# Mutational analysis of a minibinder against a PhnB-like protein

The target was a PhnB-like domain-containing protein from Bacteroidota.

Target sequence: MATVNPYLYFNGNCEDAFKFYAAAFRKEITYMERYKDVPKTDRQIFKEPDNKIMHATLPISEETSLMGADHAEAYKESNAFCKFSLIIHTETKEETDRLFNELSEDGEVKVPVGLTFWGAYYGQCIDKFGISWKITSRSNT

Starting minibinder sequence: SNEERLDEMQETLDRVIVLAEQSGSEFRNALAFRMQDRLDYLREYGTSDEIAEVLSLFKRVLERFAQ

Predicted starting complex, target first:
Amino acid sequence: MATVNPYLYFNGNCEDAFKFYAAAFRKEITYMERYKDVPKTDRQIFKEPDNKIMHATLPISEETSLMGADHAEAYKESNAFCKFSLIIHTETKEETDRLFNELSEDGEVKVPVGLTFWGAYYGQCIDKFGISWKITSRSNT
Amino acid sequence: SNEERLDEMQETLDRVIVLAEQSGSEFRNALAFRMQDRLDYLREYGTSDEIAEVLSLFKRVLERFAQ
Repeated sequence: MATVNPYLYFNGNCEDAFKFYAAAFRKEITYMERYKDVPKTDRQIFKEPDNKIMHATLPISEETSLMGADHAEAYKESNAFCKFSLIIHTETKEETDRLFNELSEDGEVKVPVGLTFWGAYYGQCIDKFGISWKITSRSNT
Repeated sequence: SNEERLDEMQETLDRVIVLAEQSGSEFRNALAFRMQDRLDYLREYGTSDEIAEVLSLFKRVLERFAQ
């Protein structure tokens, strides 16, 4: 069965972002590779400083992970951050509140977390790294 | 032409991807994935010099992975 994982681009702060997400999701980063770990002859393929992140993986569940890299050109040229959001389905209202508060810290609240007219518990924010999030729980729990 | 070099770059990378998957190496798979990002950027914004240089670098990666 196919799966899908978000791949996030950053402009030099991928490591800081992934540490922030690891704390917020209460998960551990399982892979983090820097450009300096790429063989010297291959580094010229990329235009990033040696100490920046070539690839990182943060598992969120058994089937989903956040992935990302420092890729200044893709970050600057992409309007993708304006075209979609990442949606997190949590088990409880309390988990939605906690995660929303942590992800929205120093960011921008787009829709304050709360009950919607259709019965979902929902909030929307842009985090301090520019990633757009929708956080929701299915039930009035 | 640049179009021909970009096509050759994609063909080279397709082979790198297959070899990376066969290797089971997380590093090799990550590298191949990021090489696709570089190619995608070059299709939109690459100069002739950049395209030629990166094509030769892709070929070096393929040679190494094929060993």

All structures and binding outcomes described here were computed, and none was measured experimentally.

## The middle of helix 2

The first trial mutated binder Arg34 to Pro. The arginine had hydrogen-bonded to target Tyr35 and the Met54 backbone while lying against Phe46, Met54, Ala69 and His71. The variant was predicted to be a worse binder than the starting design and was dropped. It could not be placed reliably on the target. Proline lacks arginine's reach and hydrogen-bond donors, which probably explained the loss, and it may also have distorted helix 2.

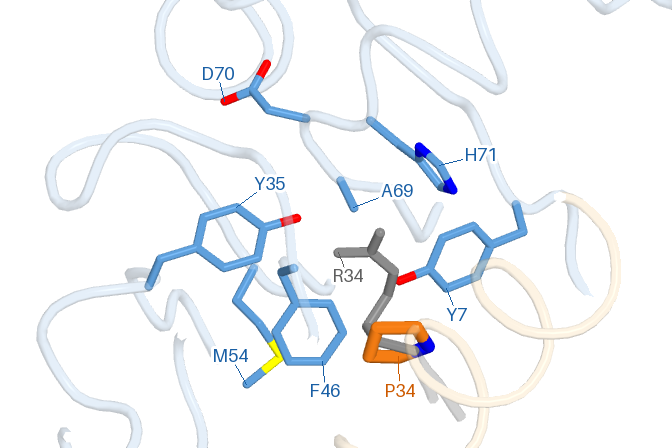
Binder Arg34 (gray) to Pro (orange), overlaid on the earlier design's pose, with target residues including Tyr35, Phe46 and Met54 in blue. The close-ups each come from a single predicted structure, whose polar contacts are dashed; the text goes by what most predictions agree on, which may be fewer bonds.

Binder Ala30, which rested against target Tyr31, Met54 and His55, was next changed to Val. Predicted binding was essentially unaffected, and alanine stayed. Valine met the same residues, while binder Arg34 and Asp37 lost their packing against target His71. The site appeared to accommodate the extra methyl groups without benefit.

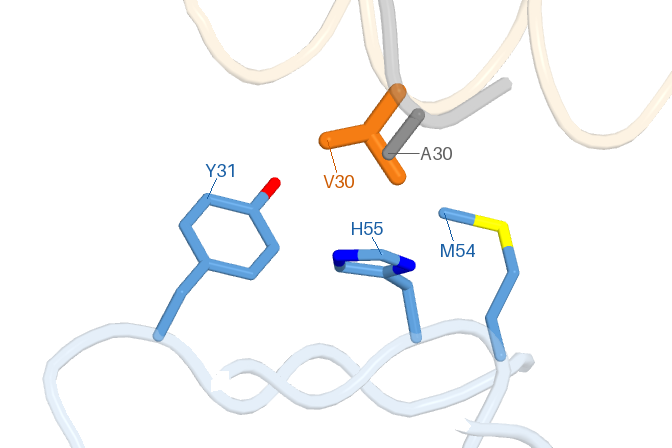
Binder Ala30 to Val, with target Tyr31, Met54 and His55.

The mutation of binder Arg34 to Leu returned to the side chain that bonded to target Tyr35 and the Met54 backbone. Versus the starting design, this variant was predicted to bind worse, and it was discarded. Its placement on the target was uncertain. Because leucine suits a helix, the shared result with proline pointed to the loss of arginine's length and polar end as the likely cause.

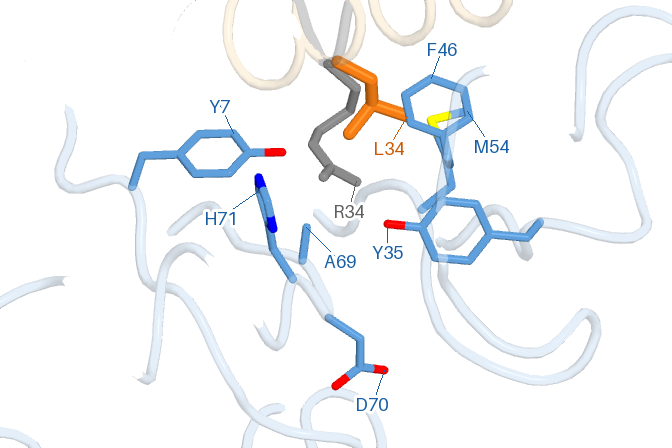
Binder Arg34 to Leu, overlaid on the earlier design's pose, with target Tyr35, Phe46, Met54 and His71.

## Helix 3 and the adjoining end of helix 2

In helix 3, binder Glu53, which only grazed target Gln44, was mutated to Lys. The variant was modelled to be about as good a binder as the starting design and was not kept. Lysine remained just as marginal a neighbour of Gln44, suggesting that charge mattered little at this edge.

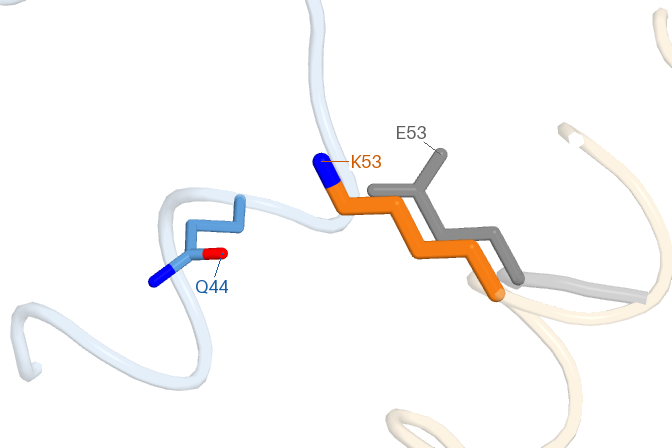
Binder Glu53 to Lys, with target Gln44.

The next trial changed binder Tyr41 to Lys, replacing a helix 2 ring that lay against target Glu73. Computed binding was largely unchanged, so tyrosine remained. Lysine contacted target His71, Glu73 and Ala74 and formed a salt bridge with Glu77. Binder Glu44 also came close to target Glu77, and repulsion between those acids may have offset the new attraction.

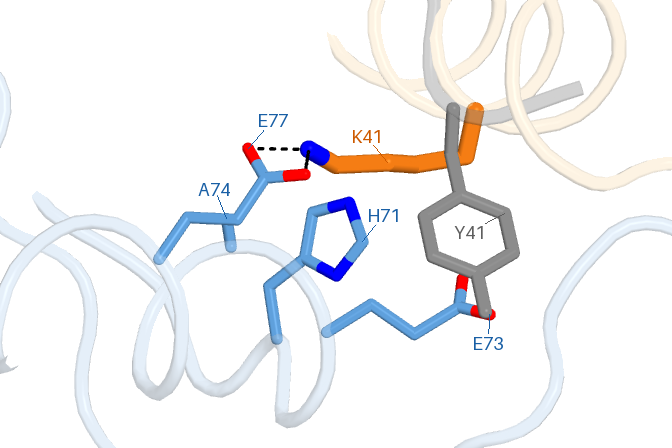
Binder Tyr41 to Lys, with target His71, Glu73, Ala74 and Glu77.

One turn further along, binder Tyr45 was mutated to Asn. The tyrosine had leaned on target Glu77 and hydrogen-bonded to it. Versus the starting design, the variant was predicted to bind about equally well and was not adopted. The shorter asparagine scarcely reached Glu77, implying that the original contact contributed little.

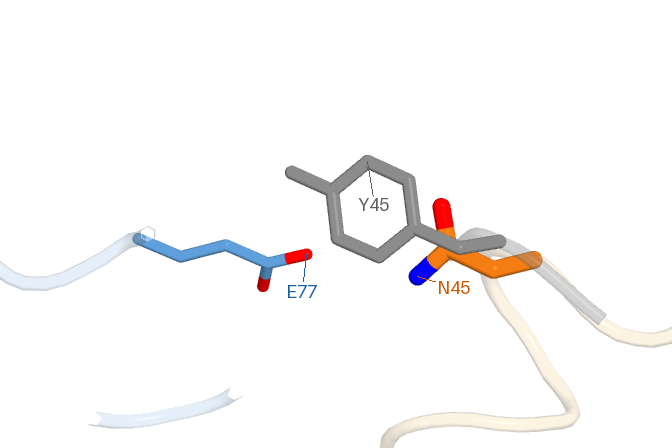
Binder Tyr45 to Asn, with target Glu77.

Binder Arg60, a helix 3 residue without a persistent target contact, was changed to Gln. The variant was a better predicted binder than the starting design and became the best design so far. Glutamine only brushed target Thr41. Elsewhere, binder Glu26 gained a hydrogen bond to target Thr57, and binder Leu31 settled against target Asp42. The benefit may have been indirect, since glutamine's own contact did not explain it.

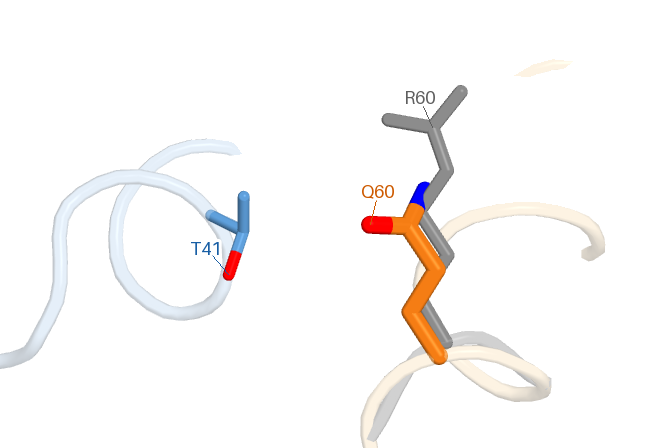
Binder Arg60 to Gln, with target Thr41.

## Nonpolar side chains of helix 2

With Gln60 carried forward, binder Ala30 was mutated to Ile. In this background the alanine had rested against target His55. Predicted binding suffered, and alanine was retained. Isoleucine reached target Tyr31 and Met54 as well as His55, while the bond from binder Glu26 to target Thr57 disappeared. Given that valine had been tolerated earlier, the larger isoleucine may have exceeded the room available against the target's strands.

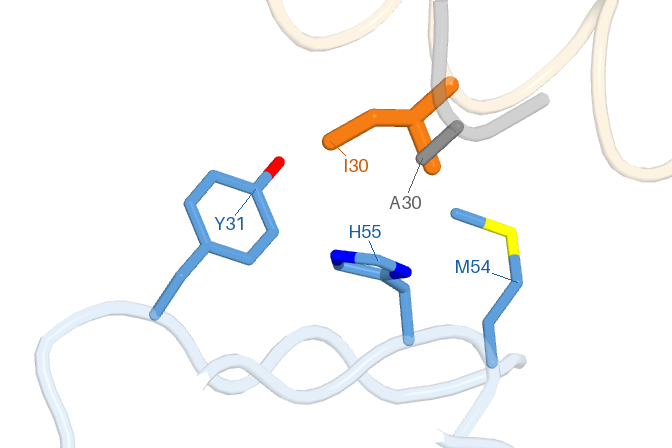
Binder Ala30 to Ile, with target Tyr31, Met54 and His55.

The following trial changed binder Phe33 to Ile, replacing a ring that contacted target Tyr7. Versus the best design so far, the variant was predicted to bind better, and the mutation was carried forward. Isoleucine kept the Tyr7 contact, although binder Arg38 lost its salt bridge to target Glu73. A compact aliphatic group may have fitted the target's tyrosine more comfortably, but the contacts offered no clear explanation.

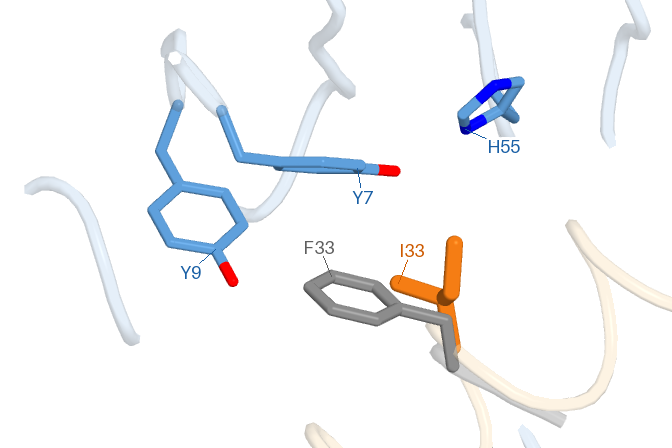
Binder Phe33 to Ile, with target Tyr7, Tyr9 and His55.

Binder Met35, then in only light contact with target Ile45 and Phe46, was changed to Ile. The variant was predicted to be a far worse binder than the best design so far and was rejected. Isoleucine pressed against target Phe46, binder Arg38 met target Lys47 and regained its bridge to Glu73, and binder Tyr45 lay against target Glu77. These added contacts did not account for the large decline. Possibly a rigid, β-branched side chain fitted poorly where flexible methionine could adapt.

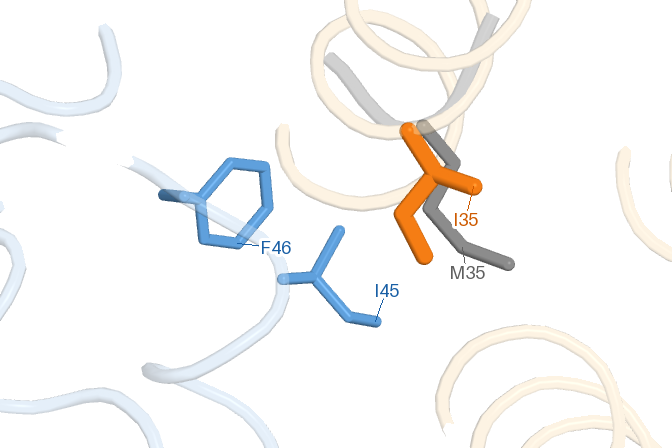
Binder Met35 to Ile, with target Ile45 and Phe46.

## Around target Tyr31 and Asp42

In helix 3, binder Arg64, which formed a salt bridge with target Asp42, was mutated to Lys. Modelled binding was about the same, and arginine stayed. Lysine preserved the bridge and hydrogen-bonded to target Thr41, while binder Ala30 gained contact with target Met54. Either positive side chain seemed able to partner the aspartate.

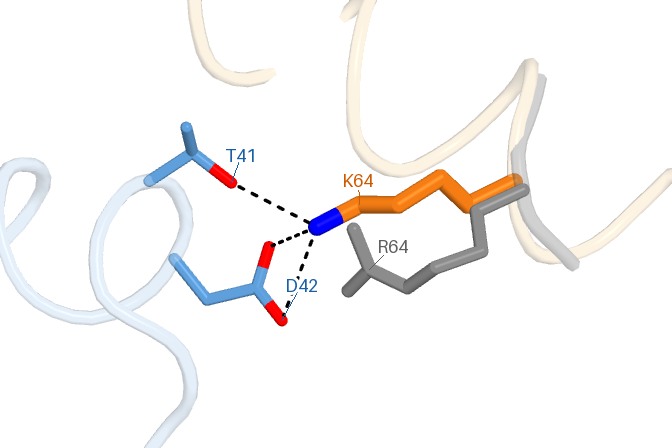
Binder Arg64 to Lys, with target Thr41 and Asp42.

Near the start of helix 2, binder Glu26 was changed to Asp. The glutamate had lain against target Tyr31 and hydrogen-bonded to Thr57. Compared with the best design so far, the variant was expected to bind about equally well and was not kept. The shorter acid retained the Tyr31 contact but lost the hydrogen bond. That bond was therefore unlikely to explain, by itself, the earlier results for binder Gln60 and Ile30.

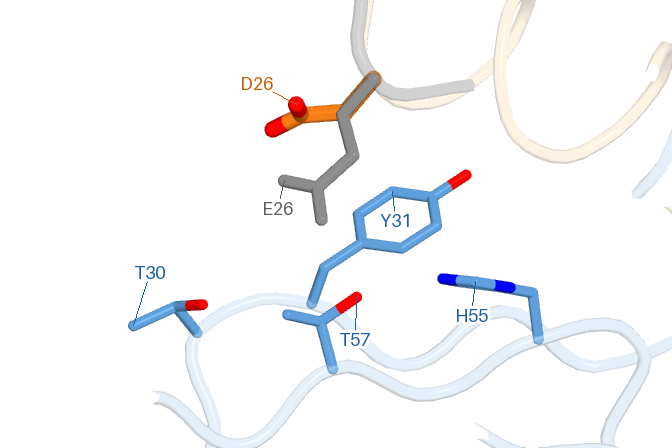
Binder Glu26 to Asp, with target Thr30, Tyr31, His55 and Thr57.

The adjacent binder residue, Phe27, sat among target Glu33, Val38, Pro39 and Met54 and was mutated to Tyr. The variant was a better predicted binder than the best design so far and replaced it. Tyrosine kept those neighbours and added a hydrogen bond to target Asp42, and the salt bridge from binder Arg38 to target Glu73 returned. The hydroxyl probably helped by supplying a donor to the nearby carboxylate without disturbing the ring's fit.

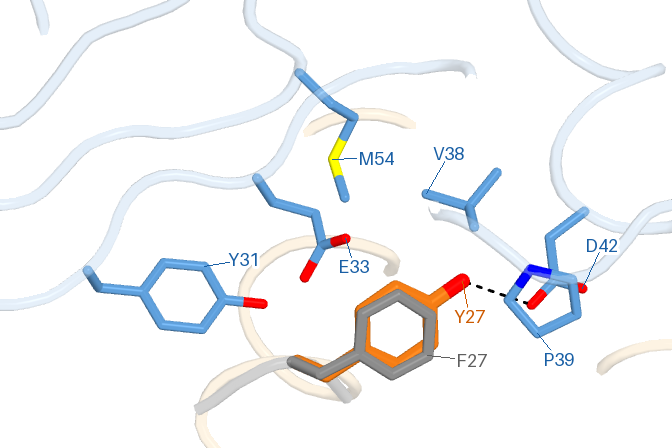
Binder Phe27 to Tyr, with target Glu33, Val38, Pro39, Asp42 and Met54.

## Around target His71 and Glu73

In the design carrying Tyr27, Ile33 and Gln60, binder Arg38 was mutated to Ile. This helix 2 arginine had contacted target Ile45, hydrogen-bonded to its backbone and bridged to Glu73, while sitting near the like charge of Lys47. Predicted binding weakened, and arginine was retained. Isoleucine lay against target Ile45 and Phe46 but could form neither polar interaction. Binder Arg64 gained packing and a backbone hydrogen bond at target Thr41, whereas binder Arg34 lost a bond to the target Asp70 backbone and binder Phe58 parted from target Ile45. Since the Glu73 bridge had not tracked earlier outcomes, the lost hydrogen bonds and altered packing were likelier causes.

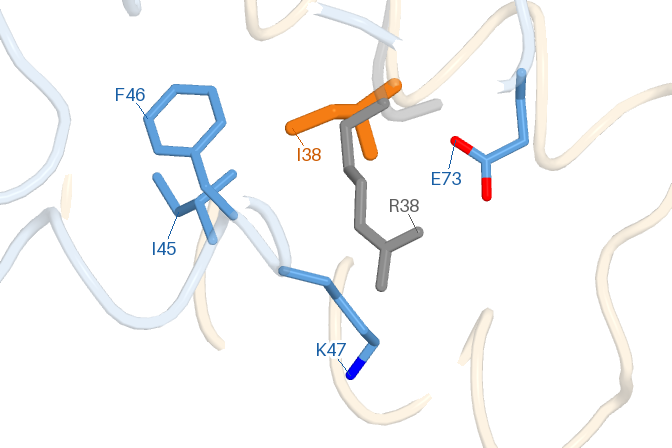
Binder Arg38 to Ile, with target Ile45, Phe46, Lys47 and Glu73.

Binder Asp37, which hydrogen-bonded to target Tyr9 and nestled against both Tyr9 and His71, was changed to Trp. Versus the best design so far, the variant was predicted to bind far worse and was discarded. Tryptophan kept the same kinds of contact, and binder Arg38 came against target Lys47. However, binder Arg34 lost its packing with target Ala69 and its bond to the Asp70 backbone. The bulky indole may have displaced that arginine, and removal of the negative charge could also have contributed.

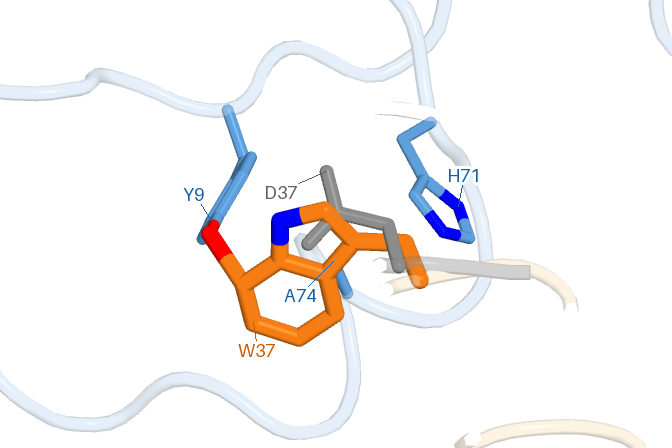
Binder Asp37 to Trp, with target Tyr9, His71 and Ala74.

The mutation of binder Tyr41 to Phe removed the hydroxyl from the ring beside target Glu73. The variant was computed to be about as good a binder as the best design so far, which stayed unchanged. Phenylalanine maintained the Glu73 contact. Together with the lysine result, this suggested a permissive position with no need for the hydroxyl.

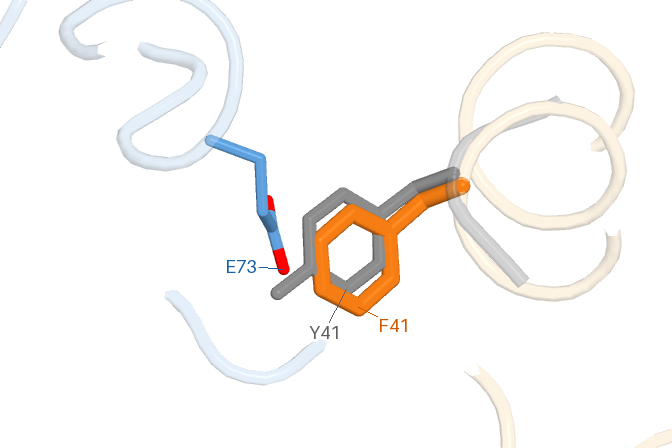
Binder Tyr41 to Phe, with target Glu73.

## Positions outside helix 2

In helix 1, binder Glu3, which had no stable contact with the target, was mutated to Gln. Predicted binding was essentially unaffected, and glutamate stayed. Glutamine likewise remained clear of the target, so the charge was probably too remote to matter.

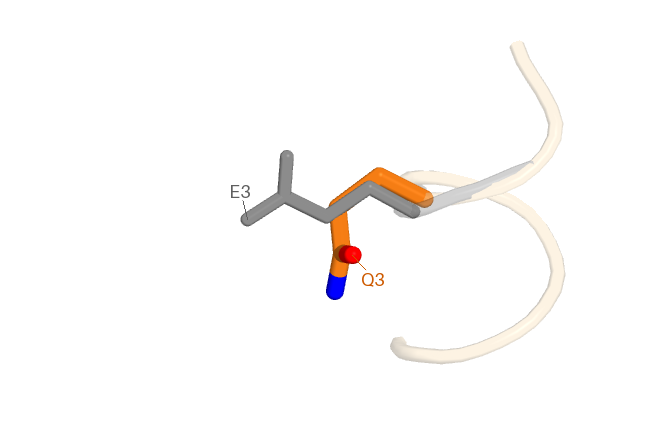
Binder Glu3 to Gln, with no target residue near enough to be drawn.

Binder Ser25, a loop residue that did not consistently touch the target, was changed to Asp. Relative to the best design so far, the variant was modelled to bind about equally well and was not adopted. Aspartate found no steady partner either, consistent with a position outside the interface.

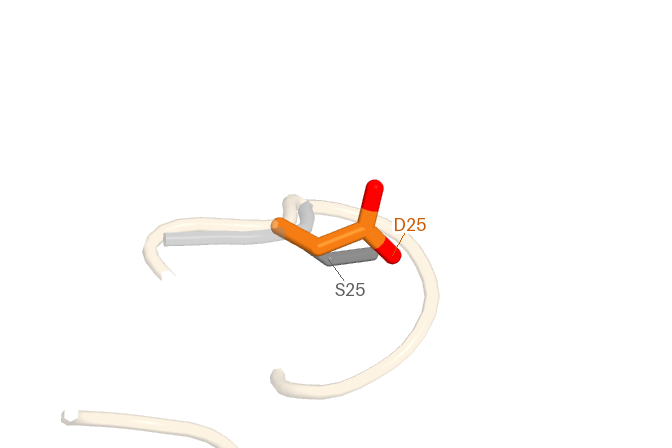
Binder Ser25 to Asp, with no target residue near enough to be drawn.

In helix 3, binder Leu57, which rested on target Gln44 and Ile45, was mutated to Asn. The variant was predicted to be a worse binder than the best design so far, and leucine was kept. Asparagine still met Ile45 but no longer lay against Gln44. A smaller, polar amide was probably a poorer cover for the target's hydrophobic isoleucine.

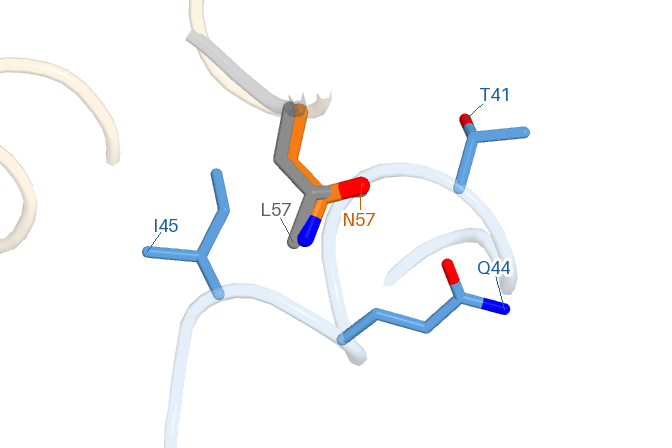
Binder Leu57 to Asn, with target Thr41, Gln44 and Ile45.

## The interface as a whole

The best design overall combined Phe27 to Tyr, Phe33 to Ile and Arg60 to Gln. It was predicted to bind far better than the starting design, and its interface was modelled with confidence.

Final minibinder sequence: SNEERLDEMQETLDRVIVLAEQSGSEYRNALAIRMQDRLDYLREYGTSDEIAEVLSLFKQVLERFAQ

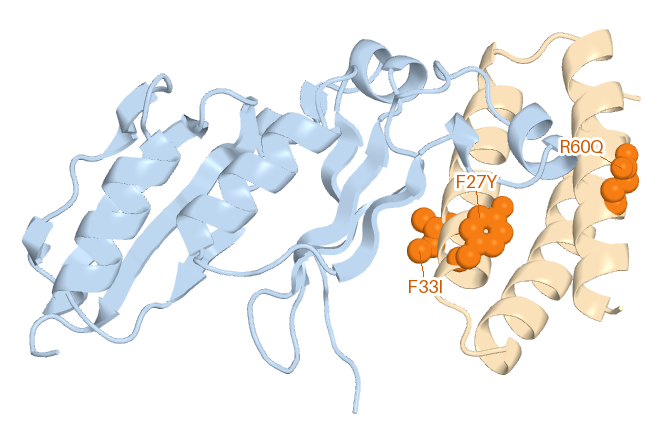
The final complex, with the target in pale blue, the binder in pale orange and side chains that differ from the start as orange spheres.

The predictions favored an interface carried by binder helix 2, with a polar centre of Arg34, Asp37 and Arg38. Binder position 34 called for a long hydrogen-bond donor that could reach target Tyr35 and the backbone of Met54 and Asp70. Position 37 suited a small acid beside target Tyr9 and His71, and position 38 an arginine bonded to the target Ile45 backbone.

Around this centre, the models preferred a binder tyrosine at 27, offering its hydroxyl to target Asp42, a small residue at 30, isoleucine at 33 against target Tyr7, and flexible methionine at 35. On binder helix 3, they favored hydrophobic leucine at 57 over target Ile45 and glutamine rather than arginine at 60, and accepted either arginine or lysine at 64 opposite target Asp42. Binder positions 3, 25, 26, 41, 45 and 53 tolerated the substitutions tried.

The predictions argued most strongly against tryptophan at binder position 37 and isoleucine at 35. They also disfavored proline or leucine at 34, isoleucine at 30 or 38, and asparagine at 57. Additional contacts alone were a poor guide to predicted binding, which appeared to depend more on preserving the polar centre and matching the surrounding side chains to the space available.